Researcher: The surface this binder covers is a helical face and its neighbouring loops on a bacterial protein containing a mycothiol-dependent maleylpyruvate isomerase metal-binding domain.

The target is: MLDMFLKLDAKTRIPWFGPPMSAVSFATARLMETWAHGQDVVDALDVDRPGTERLRHVAHIGVLARPFSYQVHNKTVPDAAIRVELVSPAGAFWSWGDDETPNRVYGDALDFCLVVTQRRHLADTDLRIEGAAAEEWMTIAQTFAGPAGSGRQPGQFPKKR

The starting minibinder, 63 residues long, is: DDLKEELKKLILRFVNNIFERSSFFSESSIEKFKKLVEKVKEFVENGNEEALKKLIEFVESLL

In silico complex, binder last:
């Protein structure tokens, strides 16, 4: 058990196909939940909350939860590879997945984290999505455990420009 | 209006403190957010100046 956690260092770039919750430490799931519920508070009061570099943990669990997202919807996760390329709030580049694939997600890390925690509908973000597998994933993505979330409606939280 | 801006400032400080400064994320911090969401919803639906003052006091109690 302990040795398996040591081998799953966050800096490891291997593809992850196992259950997302067993691969991601309990602390990372707690961080994601804390961030998502914090978003509910600021959204209720129409308060703008800027992203921070700790969002890399939320984005990471969002990527690893892809198989779970399909299971929640009684769907088979596609064998297609997906590349995620994000710009962090401080301007750093974050990426996951093989770069030789037509299925790609690009954009601000904040937008990606909002979608995968279901705090924004995809239409209320500036994410760019290419390929059928990436398009499907972004409609069902879910980082949190339990049944399929209700999500948000398009236009419910329009991105301020 | 001044009270609403004070609330927004307090909320942002609280949310940022929990997310950025906590070394450990606990069930307690998640419950604090859930309670705060419920209080905010009540304010938005039925709020007046008295309710706003109570909400500010509640947020201050969480800091």

How do they fit together?

Modeller: The structures and binding effects here are all computed, and none is measured. The binder's first two helices lie against a largely nonpolar stretch of the target that includes L31, W35, G38, V41 and L45. The loop joining them passes the target's R30 and R54. Each step is compared with the parent sequence, the best design up to that point.

Researcher: Take the replacement E20D. The binder's E20, in the first helix, hydrogen-bonds to target T52 and rests against T52 and R54. What is the impact on binding strength?

Modeller: Predicted strength is about the same, so the parent sequence stays. Aspartate loses the T52 contacts but keeps a backbone hydrogen bond to R54, suggesting that glutamate's extra reach adds little.

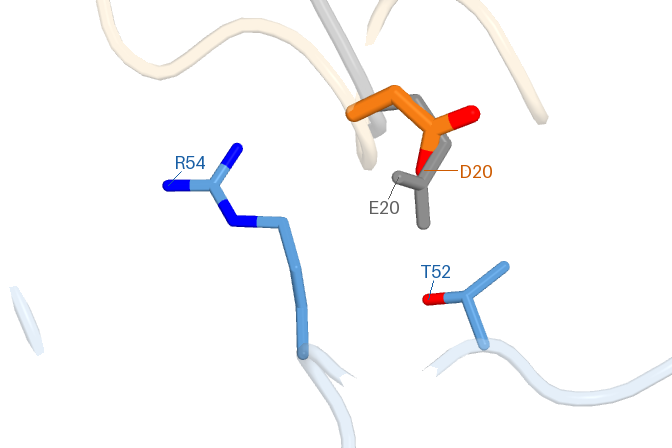
E20D beside target T52 and R54, with the old side chain gray, the new one orange and target residues blue. Here and below, any dashes link polar atoms that lie close in one sampled model; the description keeps to bonds found in a majority of the models.

Researcher: The binder's loop residue F25 lies against target R30, L31, T34 and R54. Is F25V beneficial, detrimental or neutral?

Modeller: Neutral in the prediction, and not kept. Valine reaches all of those but R54, while binder I18 gains contact with T34. A smaller nonpolar group seems adequate here.

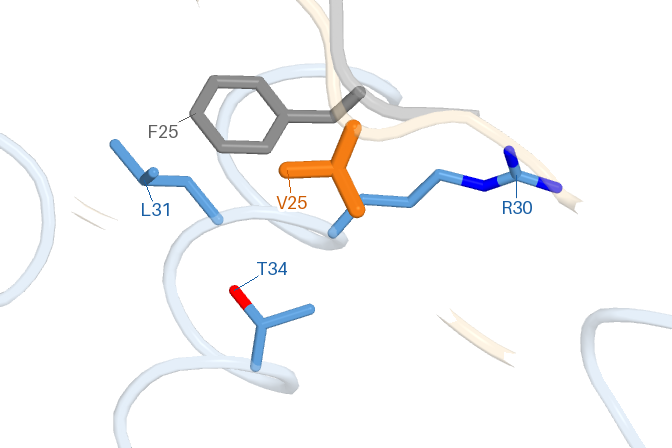
F25V with target R30, L31 and T34, the old binder overlaid on the new pose.

Researcher: Next come L7I, S22I and F25I together. Besides F25's contacts, L7 touches target L45, and S22 has a backbone hydrogen bond to R54. Stronger binder, weaker binder or no change?

Modeller: A much weaker binder is predicted, with no reliable placement on the target. The loss cannot be assigned to any one replacement.

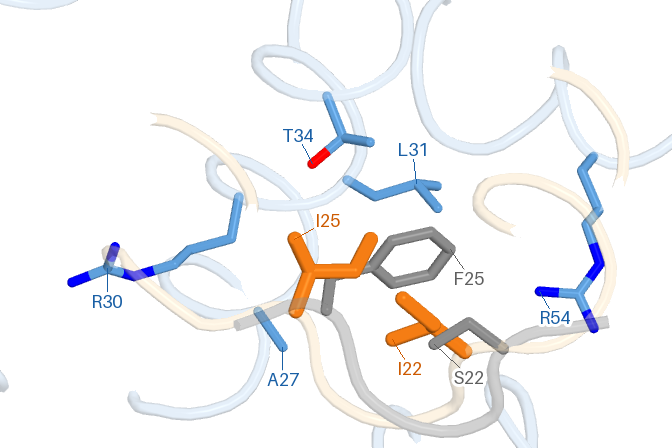
F25I and S22I near target R30, L31, T34 and R54.

Researcher: K41, in the binder's second helix, has no lasting target contact. How would binding shift with K41R?

Modeller: It is predicted to strengthen, and K41R joins the parent sequence. The arginine sits near the target's R152, another positive charge, so the contacts do not explain the gain.

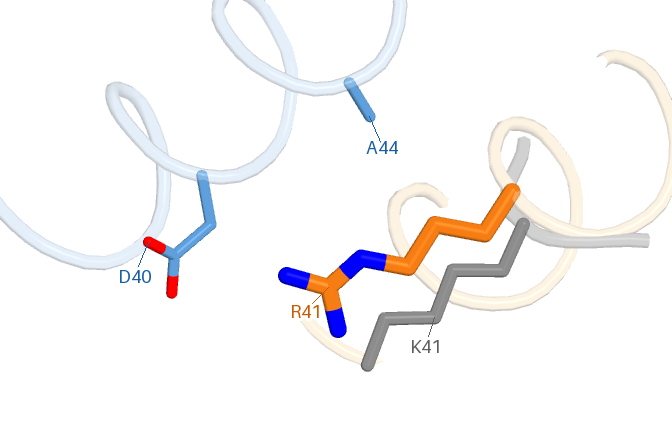
K41R with target D40 and A44.

Researcher: L12, in the binder's first helix, leans on the target's loop at V47 and R49. Is L12Y an upgrade?

Modeller: No, a large predicted downgrade. Tyrosine only grazes target V47, D48 and P50. Its rigid ring probably cannot settle where leucine fits.

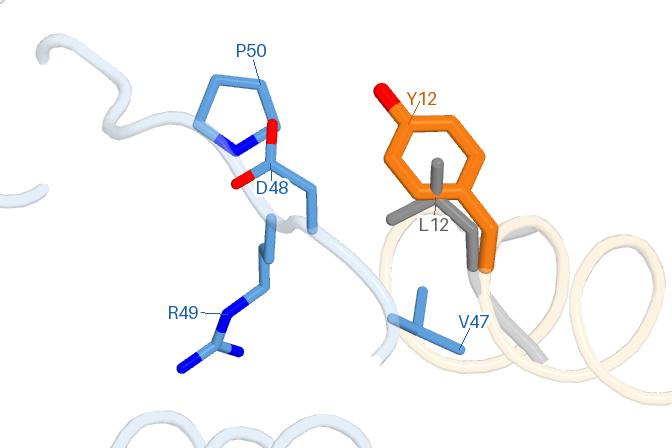
L12Y with target V47, D48, R49 and P50.

Researcher: The binder's F19 nestles against target L31, W35 and R54, with a backbone hydrogen bond to R54. Suppose F19L is introduced. What happens?

Modeller: Predicted binding weakens sharply, and no dependable pose emerges. Leucine is still hydrophobic, so this spot likely needs the size and flat face of the ring.

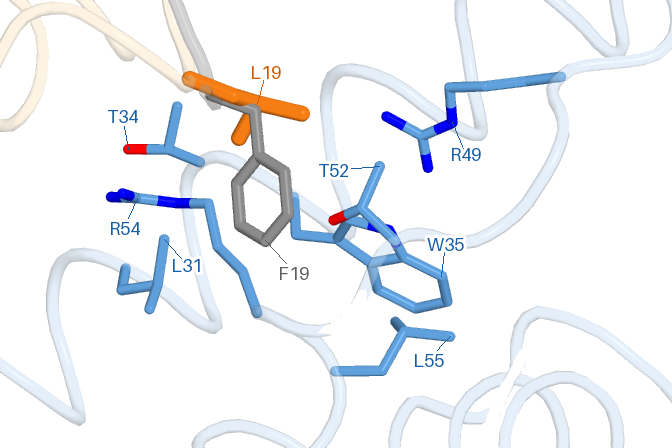
F19L among target L31, W35, R54 and L55.

Researcher: Now S23P, E27D and V40A together. In the binder's loop, S23 shares a backbone hydrogen bond with target L2. In its second helix, E27 lies along R30 in a salt bridge, and V40 touches A44 and L45. What is the impact?

Modeller: Computed binding strength drops greatly. Proline meets target L2, F5, A27 and R30 without that hydrogen bond, aspartate keeps only the salt bridge, and alanine keeps only L45. Binder E20 also loses its hold on T52. This step cannot separate the causes.

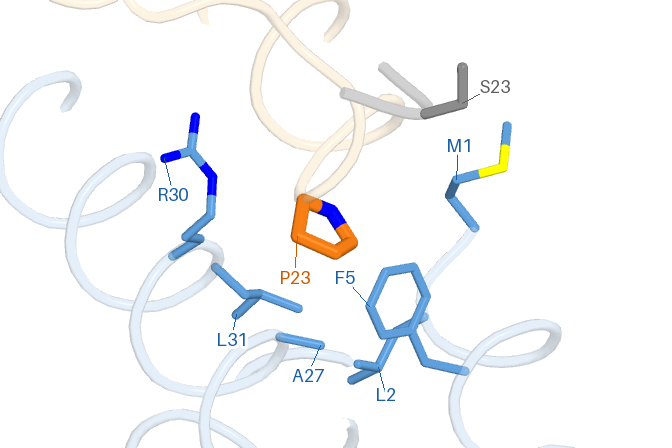
S23P near target L2, F5, A27 and R30, the old binder overlaid on the new pose.

Researcher: Which label fits E27D alone, at the position paired with target R30?

Modeller: Detrimental, by prediction. The salt bridge survives, but the side chain no longer lies along R30. Glutamate's length may give a better pairing, and it generally suits helices better than aspartate.

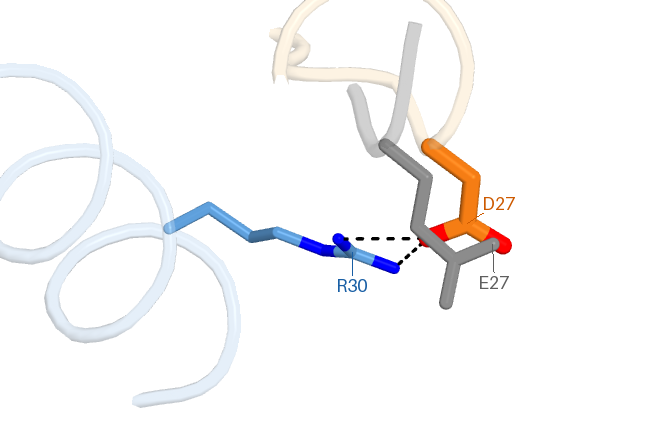
E27D with target R30.

Researcher: Return to binder L12, against target V47 and R49. Does L12W make a stronger binder, a weaker one or neither?

Modeller: A far weaker one is expected, and its position on the target is uncertain. Together with tyrosine, this suggests little room for large aromatics.

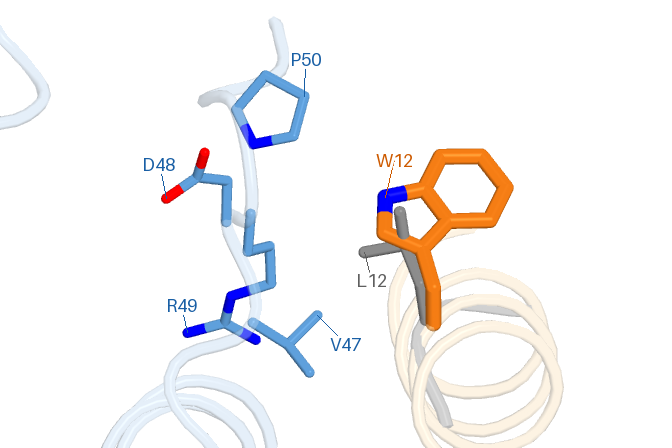
L12W with target V47, D48, R49 and P50.

Researcher: How would binding shift with S23P alone, where the binder's backbone bonds to target L2?

Modeller: It is predicted to weaken greatly, without a convincing pose. Proline has no backbone NH and restricts the chain, either of which could disturb this loop. It may account for much of the loss in the earlier combination.

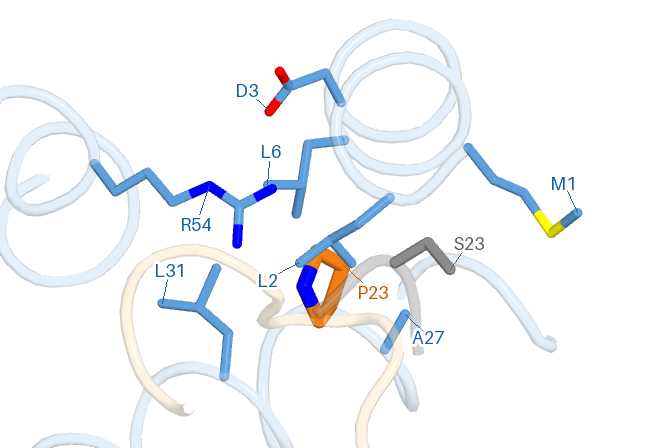
S23P near target L2, D3 and R54, the variant overlaid on the earlier pose.

Researcher: I11, in the binder's first helix, presses against target V41 and L45. Is I11A an upgrade?

Modeller: Yes, a predicted upgrade, and it enters the parent sequence. Alanine only brushes those residues, so added contact at this position is not the reason. It may relieve crowding or favor the helix.

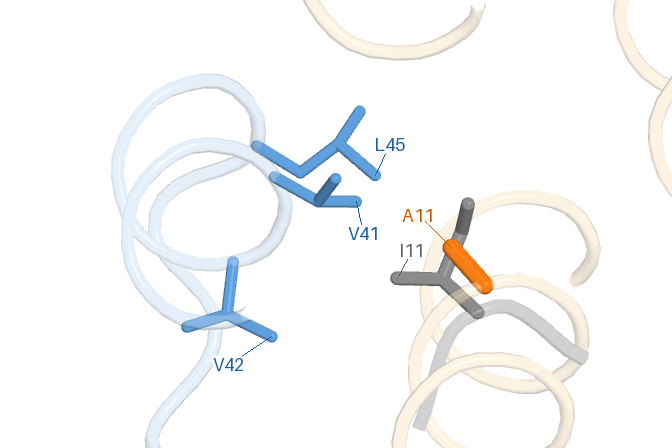
I11A with target V41, V42 and L45.

Researcher: Suppose V37A is introduced in the binder's second helix, where valine meets target D40 and V41. What happens?

Modeller: Binding is expected to weaken. Alanine reaches the same residues, though binder I30 loses touch with target H37. Valine presumably fills the space more fully.

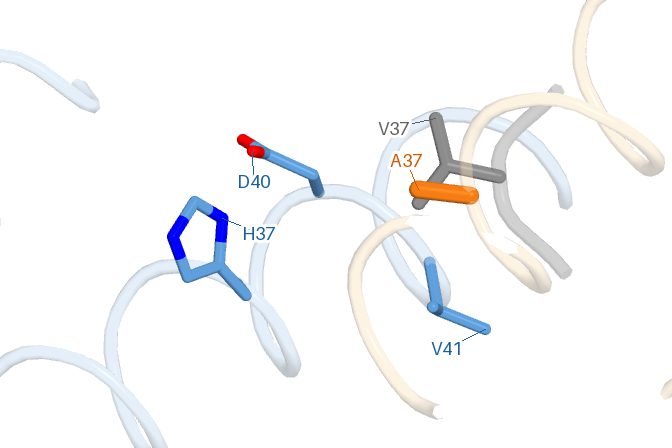
V37A with target H37, D40 and V41.

Researcher: In this parent sequence, E27 bridges to target R30 and sits near the like-charged target E33. What is the impact of E27D now?

Modeller: Predicted strength decreases again. Aspartate retains the bridge and is no longer close to E33, so charge alone seems not to settle the matter. Length or helix preference remains plausible.

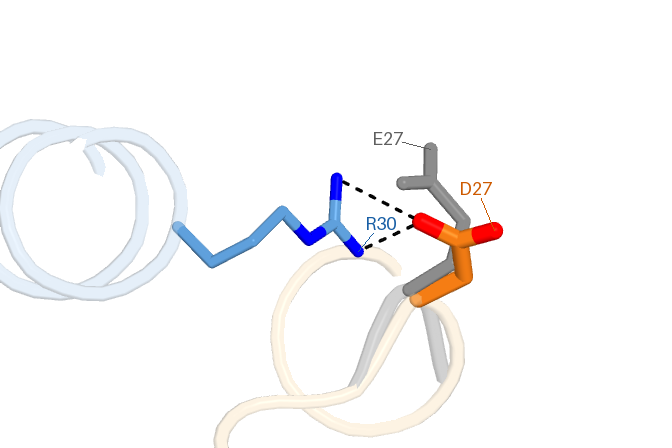
E27D beside target R30.

Researcher: V15, in the binder's first helix, sits against target G38, V41 and R49. Is V15Y beneficial, detrimental or neutral?

Modeller: Strongly detrimental in the prediction. Tyrosine touches W35 and R49 and hydrogen-bonds to R49, but leaves G38 and V41. Glycine lets a partner helix come close, and a bulky ring probably spoils that fit.

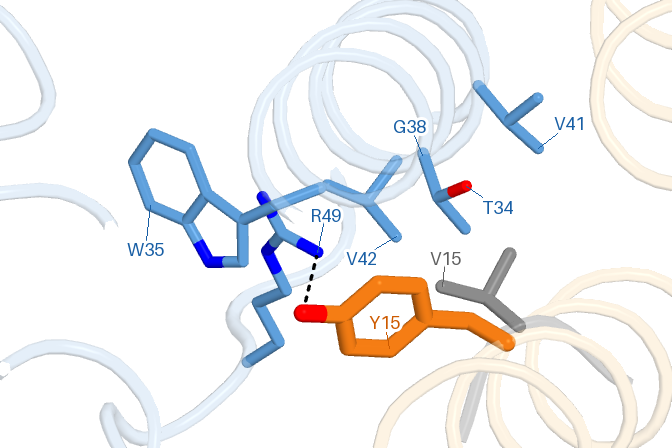
V15Y with target W35, G38, V41 and R49.

Researcher: Consider N16F, F19T and F33Y together. Binder N16 skims target R49, F19 holds L31, W35 and R54, and F33, in the second helix, covers T34, H37, G38 and V41. Stronger, weaker or unchanged?

Modeller: Much weaker, as modelled. F16 just grazes T52, and Y33 loses V41. T19 keeps W35 and the backbone bond but gives up its other packing. Losing the F19 ring is a likely contributor, given F19L, though it is not isolated here.

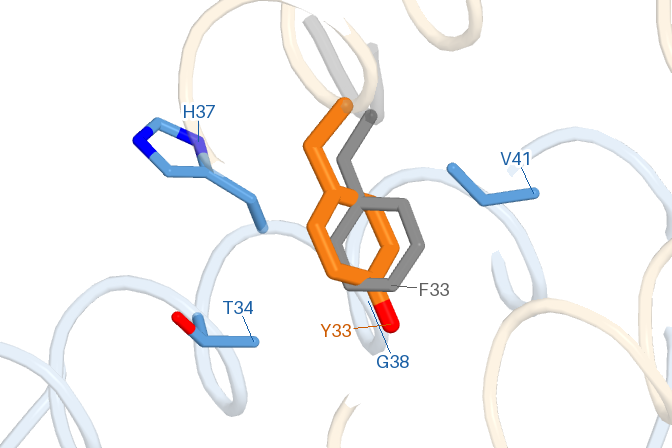
F33Y with target T34, H37, G38 and V41.

Researcher: Binder L7 touches target L45, E20 bonds to T52, and I30, in the second helix, meets E33 and H37. How would binding shift with L7E, E20R and I30T?

Modeller: It is predicted to fall steeply, leaving no trustworthy pose. Two nonpolar contact residues turn polar and a positive charge arrives near target R54. Any of these could matter.

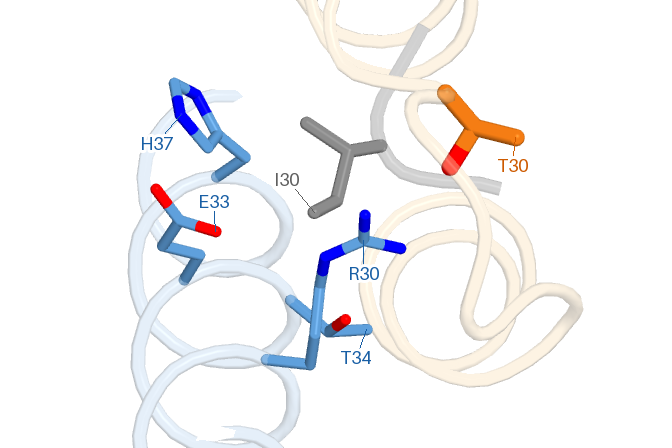
I30T near target R30, E33, T34 and H37, the variant overlaid on the earlier pose.

Researcher: Is E20D with S22T and V40L an upgrade? The old residues contact target T52, R54, and the A44 and L45 pair, respectively.

Modeller: No, a large downgrade in the prediction. D20 only skims T52 and R54, T22 keeps the backbone bond, and L40 adds target V41. E20D made little difference earlier, so a crowded leucine or an altered loop may be responsible, but neither is shown separately.

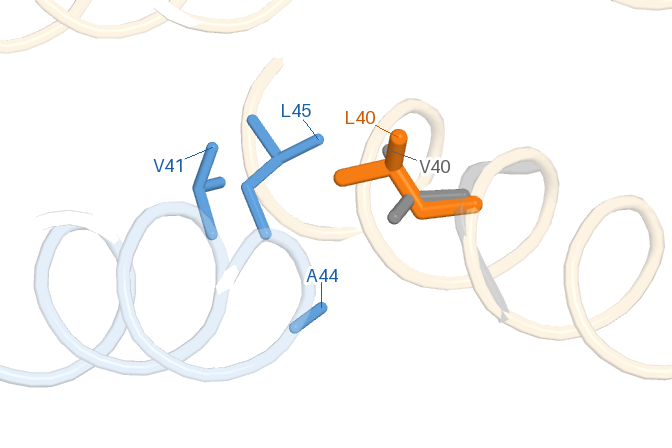
V40L with target V41, A44 and L45.

Researcher: Suppose E20Y, S26Y and E27Q come together. Binder E20 bonds to target T52, the loop's S26 brushes R30, and E27 forms the R30 salt bridge. What happens?

Modeller: Modelled binding weakens greatly. Y26 rests on target R30 and E33 and hydrogen-bonds to E33, but Y20 and Q27 make only faint contact. The salt bridge disappears, F19 loses its bond to R54, and F25 leaves R30 and L31. Those losses probably outweigh the new bond.

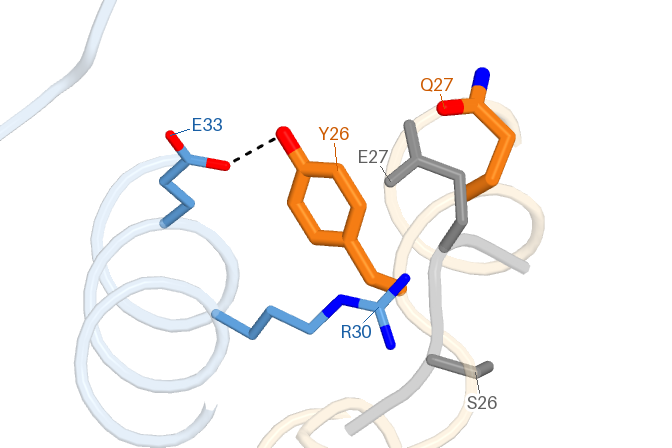
S26Y and E27Q with target R30 and E33.

Researcher: Take D2R, K4L and F33L together. Binder D2 and K4, early in the first helix, have no regular target contact, while F33 covers target T34, H37, G38 and V41. What is the impact?

Modeller: Predicted binding strength increases, and all three are kept. The binder's R2 and L4 still make no lasting contact. L33 retains all but V41, while binder I18 gains T34 and I30 trades H37 for R30. Leucine may let the helices settle differently, but no single replacement can take the credit.

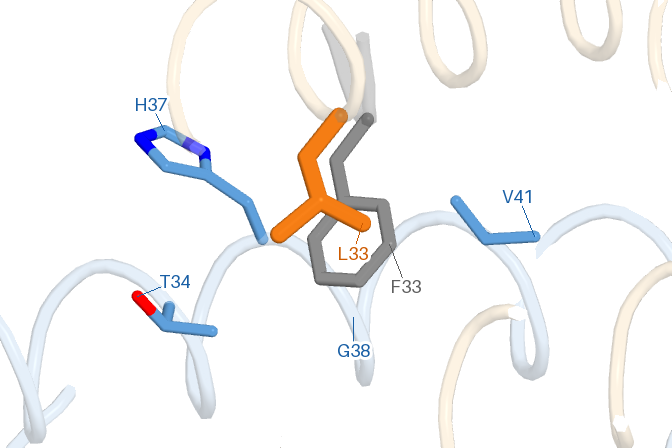
F33L with target T34, H37, G38 and V41.

Researcher: Which design is best overall?

Modeller: That one, carrying D2R, K4L, I11A, F33L and K41R. It is predicted to bind far better than the start, and its modelled interface is confident.

Its sequence is: DRLLEELKKLALRFVNNIFERSSFFSESSIEKLKKLVEKVREFVENGNEEALKKLIEFVESLL

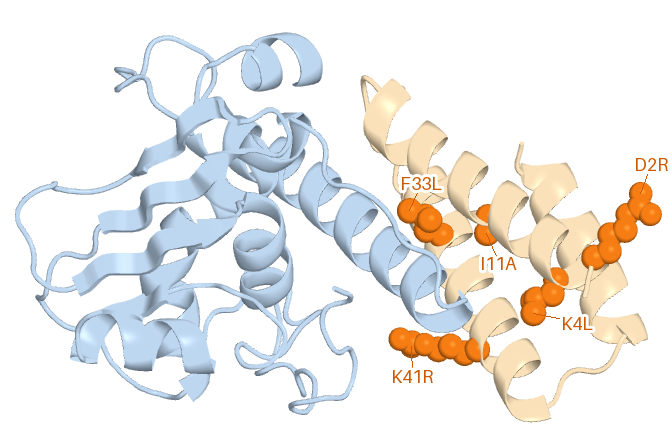
The final complex, with the target pale blue, the binder pale orange and side chains differing from the start as orange spheres.

Researcher: What does this target want from a binder?

Modeller: The predictions favor closely fitted nonpolar side chains. On the binder, that means an aromatic F19 against target L31 and W35, a compact V15 over G38, leucine at 12 beside V47 and R49, and valine at 37 against D40 and V41. Alanine is preferred to isoleucine at 11. Binder L7, I30, L33 and V40 extend this surface, although their separate contributions are unresolved.

Around the loop, the favored designs keep backbone hydrogen bonds to target R54 and a glutamate at binder position 27 for R30. Position 25 accepts valine, and position 20 tolerates aspartate as a lone replacement. Arginine at 41 is favored without a clear explanation. The predictions argue against large rings at 12 or 15, shrinking 19 or 37, proline at 23 and aspartate at 27.